Mutating a nanobody against a bacterial PEGA domain-containing protein

The starting design is a nanobody that lies against several strands of its target, a bacterial PEGA domain-containing protein, with CDR2 at the centre of the interface.

Target sequence: MSYEYLVVKFPQQRPVLLNGEPMGETNVKLELEGGSYEVTLGPPPDFKPEKHQIDLRHTAASRPLRIEFEVI

Starting nanobody: QVQLVESGGGLVRPGGSLRLSCAASGSISGIYGMGWYRQAPGKQRELVARIYIGGTRGYADSVKGRFTISRDNAKNAVYLQMNSLKPEDTAVYYCNAGRFDEGYYDYWGQGTQVTVSS

Here is the predicted structure of the unmutated complex.
């Protein structure tokens, strides 16, 4: 099976929600199916932006998609 | 609270394989991820592998391609298949569960020793 790779950066360890479901955590290289995802973090809402909309494709373990949240 | 019981460690030669098991019991609602960390003497504890509710997996770069994490939801258990073991994999392996309940909590097993030596 072929996977895509995502790293969500944040200064704290936090659940990563994909389409509202807890499917990962920050600062870990995640291995998942490609597709469109709305990416948010678990509570509290102390991060910005409020969300990232991504289209996860054309990645590799050595070349993950990287997105970042910042502390408010 | 959450109790984690791990097993499967041991002594193996380089290139060998081991399979770790960890079962969770107690207040398992709110667990968003389970997996293993490891700690070698004089080193910081590091993530090895984790599996999340939706089946997403995360691996440390040093074990990618050699270790595979899996889950049995009926048993509330996770498994770590460790292949092509190297002396650098020698450590105490701790099962971990991350839980959200008015805050983020980590729960830890007692640890199981993995020793890779000729």
């Amino acid at each position: 099976m072929s996977y895509e790779y995502l790293v969500v950066k944040f200064p704290q360890q936090r659940p990563v929600l994909l389409n509202g479901e807890p499917m990962g955590e920050t600062n870990v290289k995640l291995e998942l199916e490609g597709g469109s995802y709305e990416v948010t973090l678990g509570p509290p809402p102390d991060f910005k932006p409020e969300k990232h909309q991504i289209d996860l494709r054309h990645t590799a373990a050595s070349r993950p998609l990287r997105i970042e949240f910042e502390v408010i | 609270q959450v109790q984690l019981v791990e097993s499967g460690g041991g002594l193996v030669r380089p290139g060998g394989s081991l399979r770790l098991s960890c079962a969770a019991s107690g207040s398992i609602s709110g667990i968003y991820g389970m997996g293993w960390y490891r700690q070698a003497p004089g080193k910081q504890r590091e993530l090895v592998a984790r599996i999340y509710i939706g089946g997403t997996r995360g691996y440390a770069d040093s074990v990618k391609g050699r270790f595979t994490i899996s889950r049995d939801n009926a048993k509330n258990a996770v498994y770590l298949q460790m292949n092509s073991l190297k002396p650098e994999d020698t450590a105490v392996y701790y099962c971990n569960a991350g839980r959200f309940d008015e805050g983020y909590y980590d729960y830890w097993g007692q640890g199981t020793q993995v020793t890779v030596s000729s």

Numbering runs sequentially along each chain, without an antibody scheme. The binder's Tyr52 and Thr56 cover a patch around target Met23 and Leu30, while its Arg50, Asp61 and Lys64 form salt bridges with target Glu25, Lys29 and Glu31, respectively. Aromatic side chains from CDR1 and CDR3 rest against target prolines. Every structure and binding effect here is computed, not measured. Each mutant is compared with its parent, the best design so far, and its mutations carry forward only where stated.

What happens with tryptophan in place of Gly58, which grazes target Val28 and Lys29, plus glutamate in place of Phe100, which rests on target Pro43?

Prediction: Binding is expected to be far weaker, and the model finds no reliable placement. Crowding at 58 or the loss of a ring at 100 could be responsible.

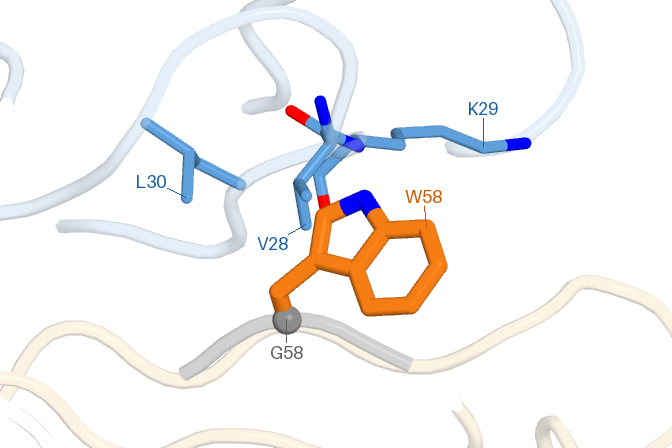
Tryptophan (orange) in place of Gly58 (gray), laid onto the parent's pose, with target Val28, Lys29 and Leu30 (blue). Here and below, any dashes link polar atoms that lie close in one sampled model; the text goes by what most predictions agree on, which may be fewer bonds.

Thr56 touches target Met23 and Leu30, and Tyr104 touches target Arg14, Pro15 and Pro43. They hydrogen-bond to the backbones of Met23 and Pro43, respectively. What about valine in place of Thr56 and phenylalanine in place of Tyr104?

Prediction: The pair is expected to help, and this mutant becomes the parent. Both hydrogen bonds go, but Val56 adds target Leu32, and Phe104 meets target Pro15, Pro22 and Pro43. Less polar side chains probably suit these hydrophobic surfaces, though neither mutation can be credited alone.

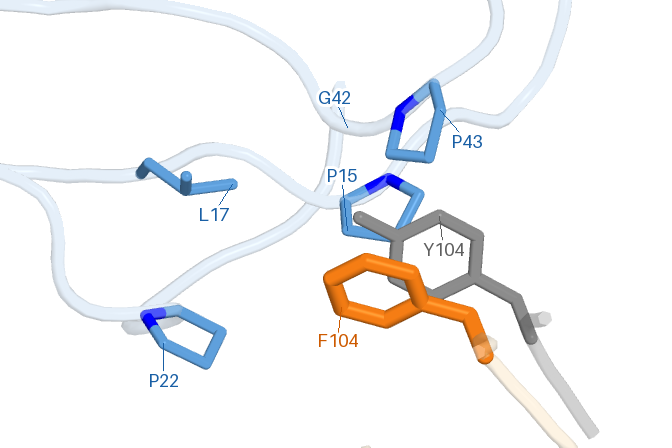
Phenylalanine in place of Tyr104, overlaid in the new pose, with target Pro15, Pro22 and Pro43.

Gly54 only brushes target Met23. How does tyrosine in its place fare?

Prediction: By the model, this mutant is less likely to bind. Tyr54 lies against target Glu21 and Met23, and binder Ile53 also reaches Glu21. Covering a carboxylate may cost more than the added packing returns.

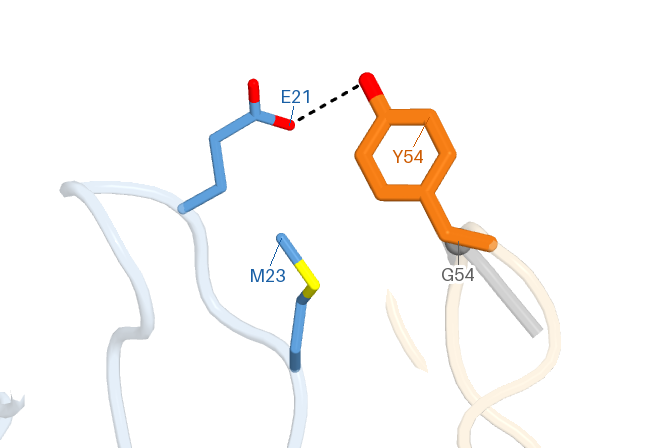
Tyrosine in place of Gly54, with target Glu21 and Met23.

Arg57 shares a backbone-to-backbone hydrogen bond with target Glu31. What does glutamate in place of Arg57 do?

Prediction: It is expected to hurt. The backbone bond survives, but the new negative charge sits near that of Glu31, and the two probably repel.

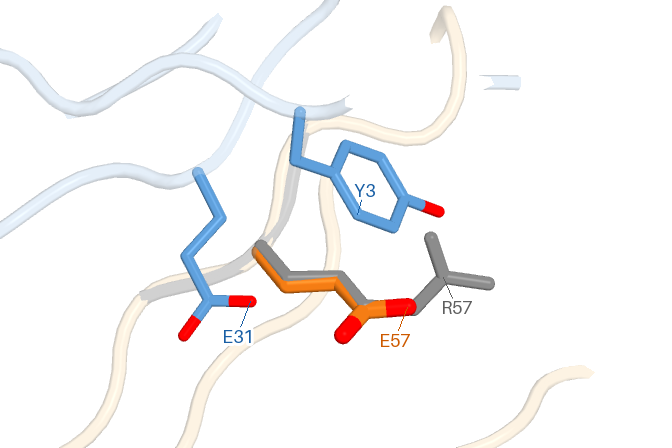
Glutamate in place of Arg57, with target Tyr3 and Glu31.

What about isoleucine in place of Val56, which nestles against target Met23, Leu30 and Leu32?

Prediction: Modelled binding is weaker. Isoleucine touches the same residues, so the contacts offer no explanation. Perhaps valine already fills the available space.

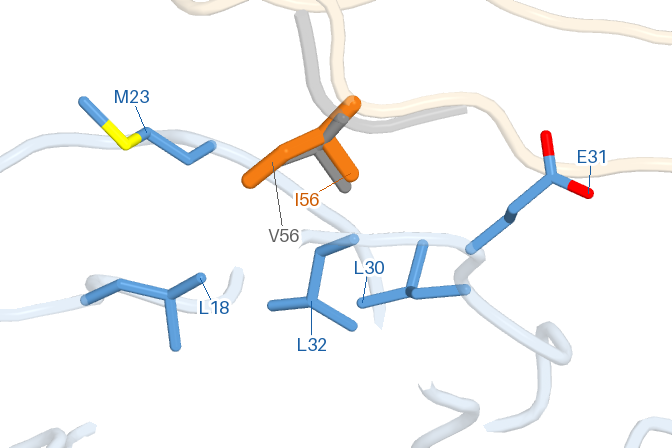
Isoleucine in place of Val56, with target Met23, Leu30 and Leu32.

Tyr52 lies across target Met23, Gly24 and Glu25. What follows from isoleucine in its place?

Prediction: The mutant is far less likely to bind, by the model, and has no dependable pose. A flat ring can lie close over a glycine in a strand, which a branched side chain probably cannot imitate.

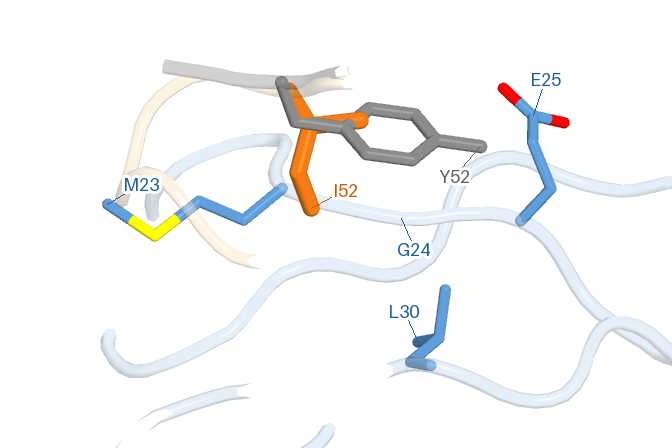
Isoleucine in place of Tyr52, laid onto the parent's pose, with target Met23, Gly24 and Glu25.

And asparagine in place of Tyr52, over the same stretch of target strand?

Prediction: Computed binding is much weaker, with no trustworthy placement. A small polar amide presumably leaves much of the patch uncovered.

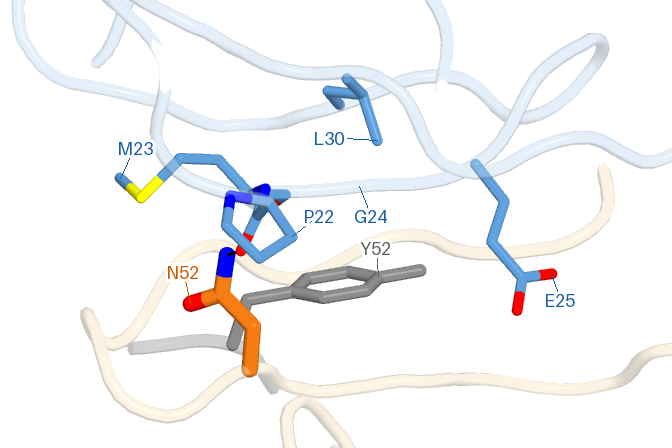
Asparagine in place of Tyr52, with target Met23, Gly24 and Glu25.

Arg50 forms a salt bridge with target Glu25, which Tyr52 also touches. What comes of valine in place of Arg50 together with glutamate in place of Tyr52?

Prediction: The pair is expected to hurt badly, and no convincing complex emerges. It removes a salt bridge and a ring while bringing an acid toward Glu25, but these effects cannot be separated.

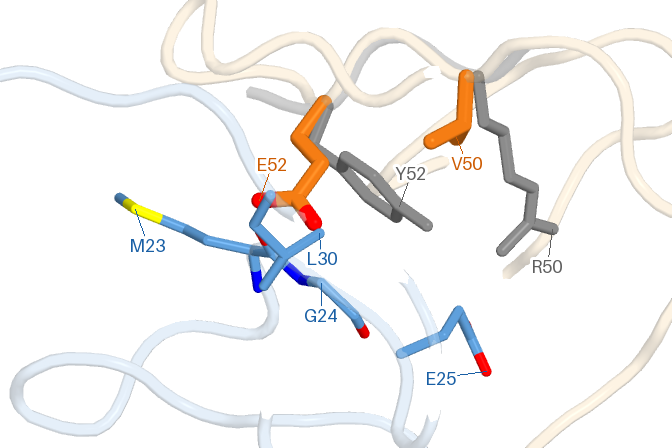
Valine and glutamate in place of Arg50 and Tyr52, laid onto the parent's pose, with target Met23, Gly24 and Glu25.

In the parent, Tyr32 touches target Pro22, and Val56 sits on target Met23, Leu30 and Leu32. How about histidine in place of Tyr32 and lysine in place of Val56?

Prediction: By the model, binding is far less likely and the pose is uncertain. A charge on the hydrophobic patch is a plausible cause, although the histidine may contribute.

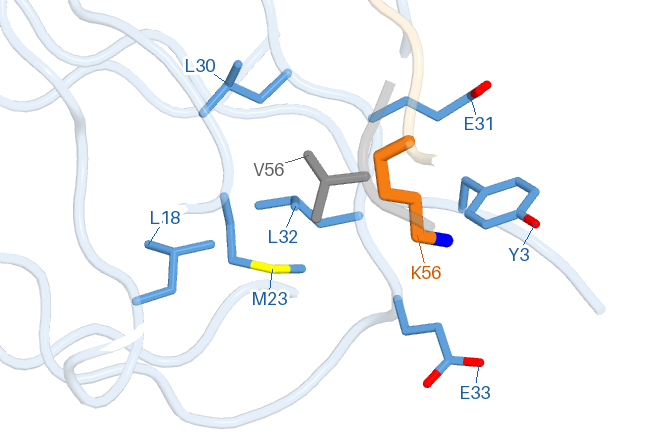
Lysine in place of Val56, with target Met23, Leu30 and Leu32.

What does lysine in place of Arg57, the backbone partner of target Glu31, do?

Prediction: Expected binding is about the same, and the parent keeps arginine. Lysine preserves the backbone bond and the positive charge, which suggests that arginine's particular head group is not needed.

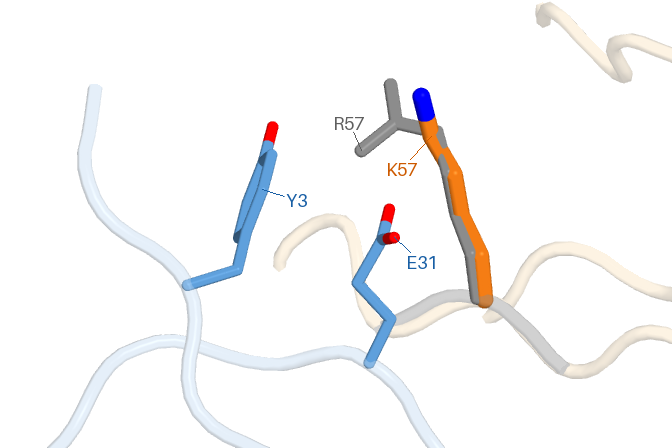
Lysine in place of Arg57, with target Tyr3 and Glu31.

How does histidine in place of Tyr52 fare over target Met23, Gly24 and Glu25?

Prediction: Modelled binding is far weaker. His52 touches Met23 and Gly24 and hydrogen-bonds to their backbone, but loses Glu25. Even with a new backbone bond between binder Tyr59 and target Lys29, a smaller, more polar ring seems a poor substitute.

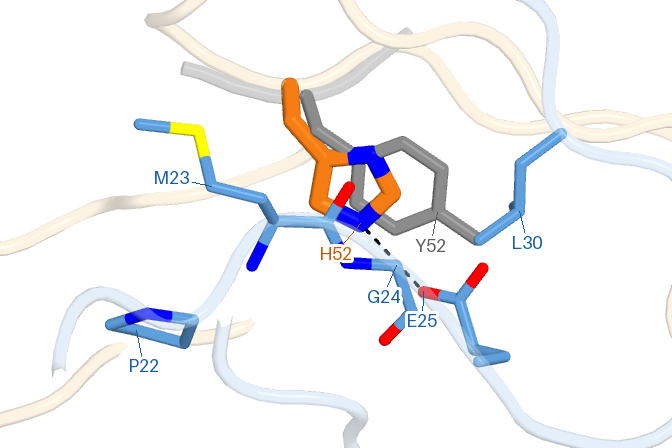
Histidine in place of Tyr52, with target Met23, Gly24 and Glu25.

And histidine in place of Arg57, where the backbone pairs with target Glu31?

Prediction: This mutation is expected to hurt. His57 keeps the backbone bond and adds contact with target Tyr3. Histidine is mostly neutral, so, taken with glutamate and lysine, it suggests that positive charge matters here.

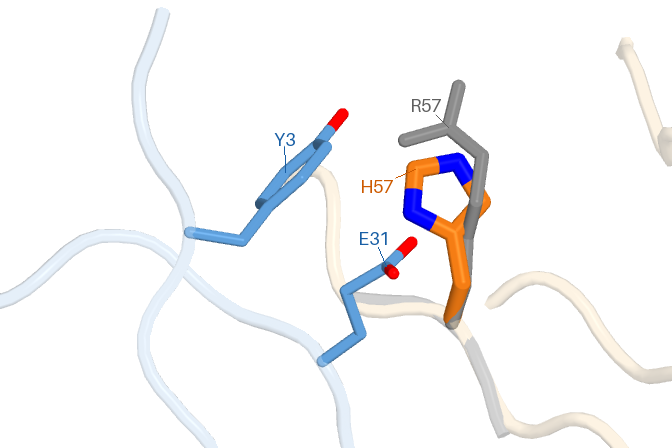
Histidine in place of Arg57, with target Tyr3 and Glu31.

What happens with aspartate in place of Tyr52, whose ring spans target Met23 to Glu25?

Prediction: The model makes binding much less likely. The nanobody takes a different pose, with Asp52 against target Gln12 and Gln13 and hydrogen-bonded to the latter's backbone. A short acid probably suits neither the original patch nor Glu25's charge.

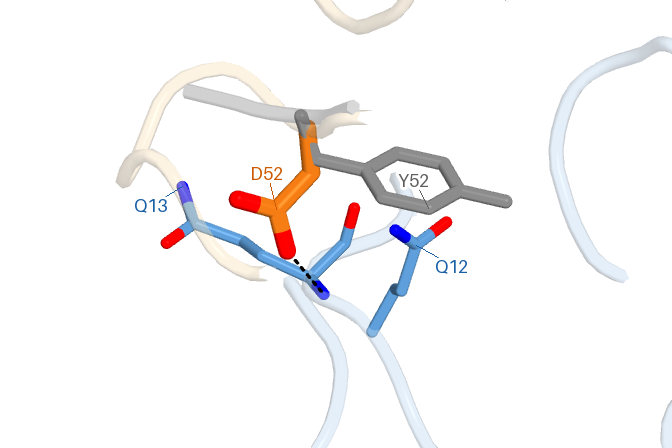
Aspartate in place of Tyr52, overlaid in the new pose, with target Gln12 and Gln13.

Phe104 rests on target Pro15, Pro22 and Pro43. What about proline in its place?

Prediction: Computed binding is essentially unchanged, and phenylalanine stays. Pro104 makes no lasting contact, but binder Tyr32, Arg50 and Tyr52 regain packing on target Pro15, Glu25 and Leu30, respectively, which may offset the loss.

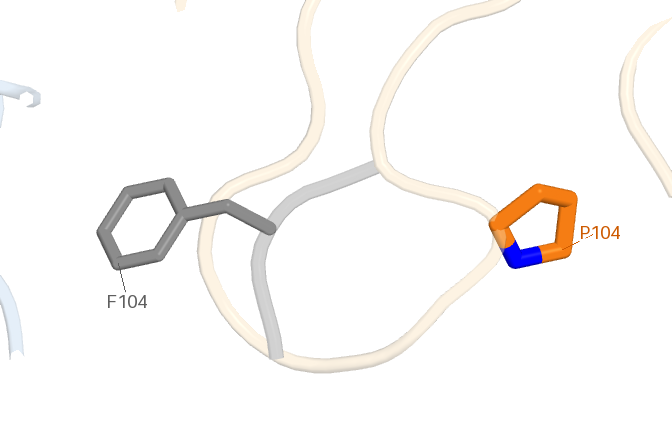
Proline in place of Phe104, overlaid in the new pose, with no target residue near enough to draw.

Gly58 skims target Val28, Lys29 and Leu30. What does tyrosine in its place bring?

Prediction: Binding is expected to weaken. Tyr58 presses on Val28 and Lys29, while binder Leu47 loses Val28 and Phe104 loses target Pro22 and Pro43. Despite some gains elsewhere, the added bulk appears to displace useful packing.

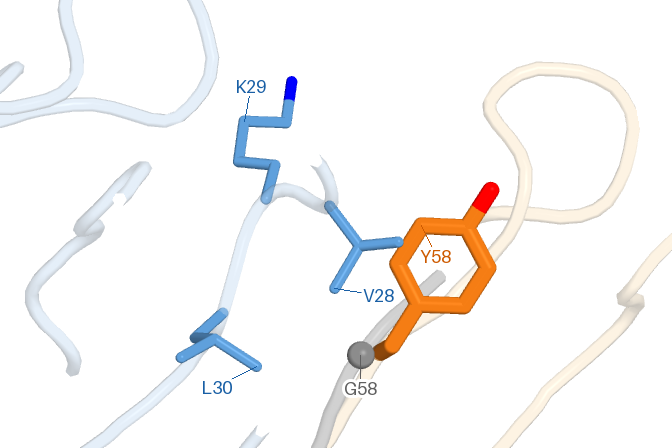
Tyrosine in place of Gly58, with target Val28, Lys29 and Leu30.

What happens with phenylalanine in place of Tyr52, on target Met23, Gly24 and Glu25?

Prediction: Modelled binding is stronger, and this mutant becomes the parent. Phe52 keeps those contacts and adds target Leu30. Binder Tyr32 gains target Pro15 and Glu25, although Phe104 leaves target Pro22 and Pro43. The site seems to favor the six-membered ring, with the hydroxyl perhaps costly to bury.

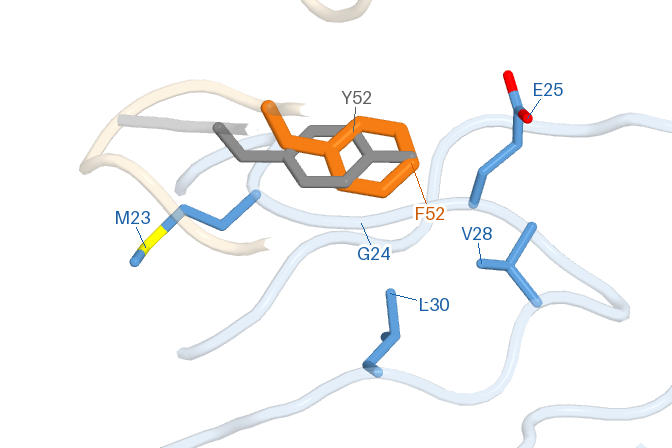
Phenylalanine in place of Tyr52, with target Met23, Gly24, Glu25 and Leu30.

Tyr59 now leans on target Glu31. How does arginine in place of Tyr59 fare?

Prediction: It is expected to hurt greatly. Arg59 forms a salt bridge with Glu31, but binder Tyr32 and Phe52 lose their hold on target Glu25, which hydrogen-bonds to binder Tyr37 instead. The new charge pair may come at the expense of the central fit.

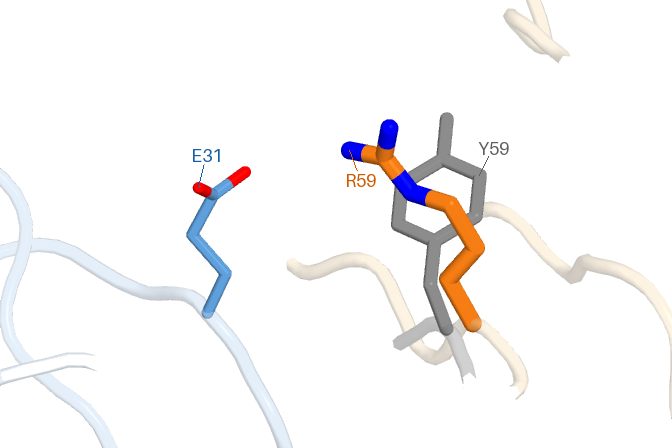
Arginine in place of Tyr59, with target Glu31.

What about lysine in place of Phe100, which now covers target Pro15, Pro22 and Pro43?

Prediction: The mutant is less likely to bind, by the model. Lys100 retains only Pro22, while binder Tyr32 loses target Glu25 and Phe52 loses target Leu30. A flexible, charged chain probably matches proline rings less well than an aromatic face does.

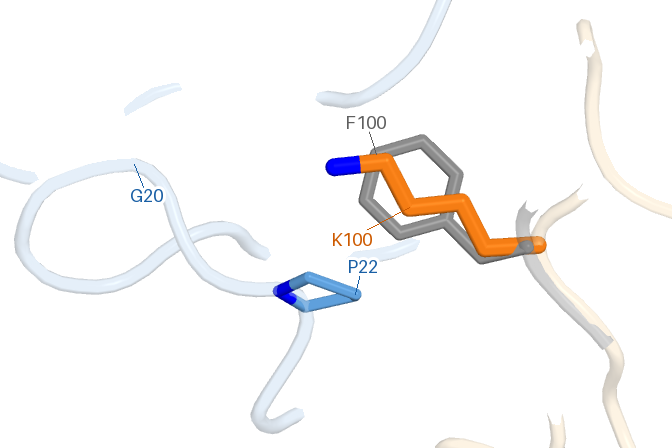
Lysine in place of Phe100, overlaid in the new pose, with target Gly20 and Pro22.

Gly55 has no consistent contact with the target. What does asparagine in its place do?

Prediction: It is expected to help, and it is carried forward. Asn55 makes no lasting contact either, but binder Phe52 gains target Val28 and Ile53 gains target Met23. The effect may be indirect, through the shape of the CDR2 turn.

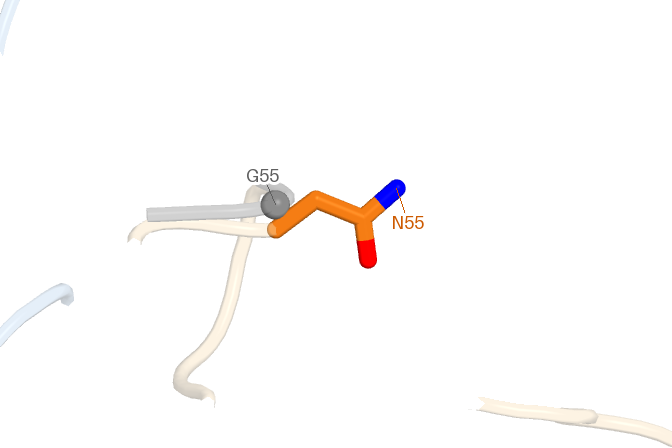
Asparagine in place of Gly55, with no target residue near enough to draw.

That last mutant is the best design overall. It differs from the start by Phe52, Asn55, Val56 and Phe104, its predicted binding is far stronger, and its interface is modelled with confidence.

Final nanobody: QVQLVESGGGLVRPGGSLRLSCAASGSISGIYGMGWYRQAPGKQRELVARIFIGNVRGYADSVKGRFTISRDNAKNAVYLQMNSLKPEDTAVYYCNAGRFDEGFYDYWGQGTQVTVSS

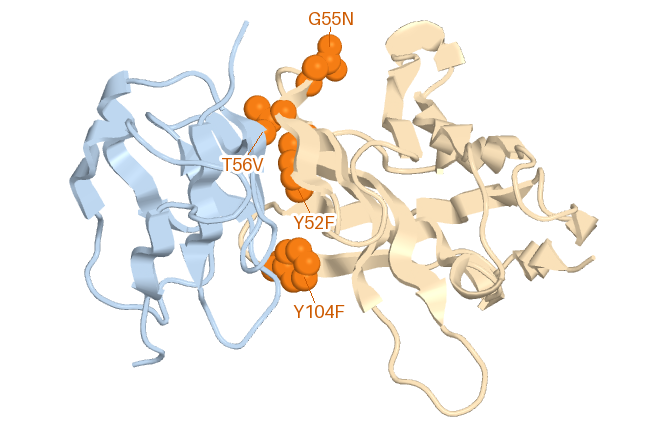
The final complex, with the target pale blue, the binder pale orange and the side chains that differ from the start as orange spheres.

The predictions favor a closely fitted, hydrophobic CDR2 over target Met23, Gly24, Val28, Leu30 and Leu32. Binder position 52 does best with phenylalanine, followed by tyrosine, and position 56 prefers valine to the larger isoleucine. Asparagine at 55 appears to support this fit indirectly.

Around that core, they favor a positive side chain at 57, whose backbone pairs with target Glu31, along with glycine at 58, tyrosine at 59 and an aromatic ring at 100 against the target's prolines. Position 104 seems more forgiving. The binder's Tyr32 contacts and its salt bridges from Arg50, Asp61 and Lys64 also feature in the final interface, though none is tested alone.

The predictions argue against small, branched or charged side chains at 52, an acid at 57, arginine at 59, lysine at 100 and bulky rings at 54 or 58. On this target, an extra hydrogen bond or salt bridge is not expected to make up for disturbing the central packing.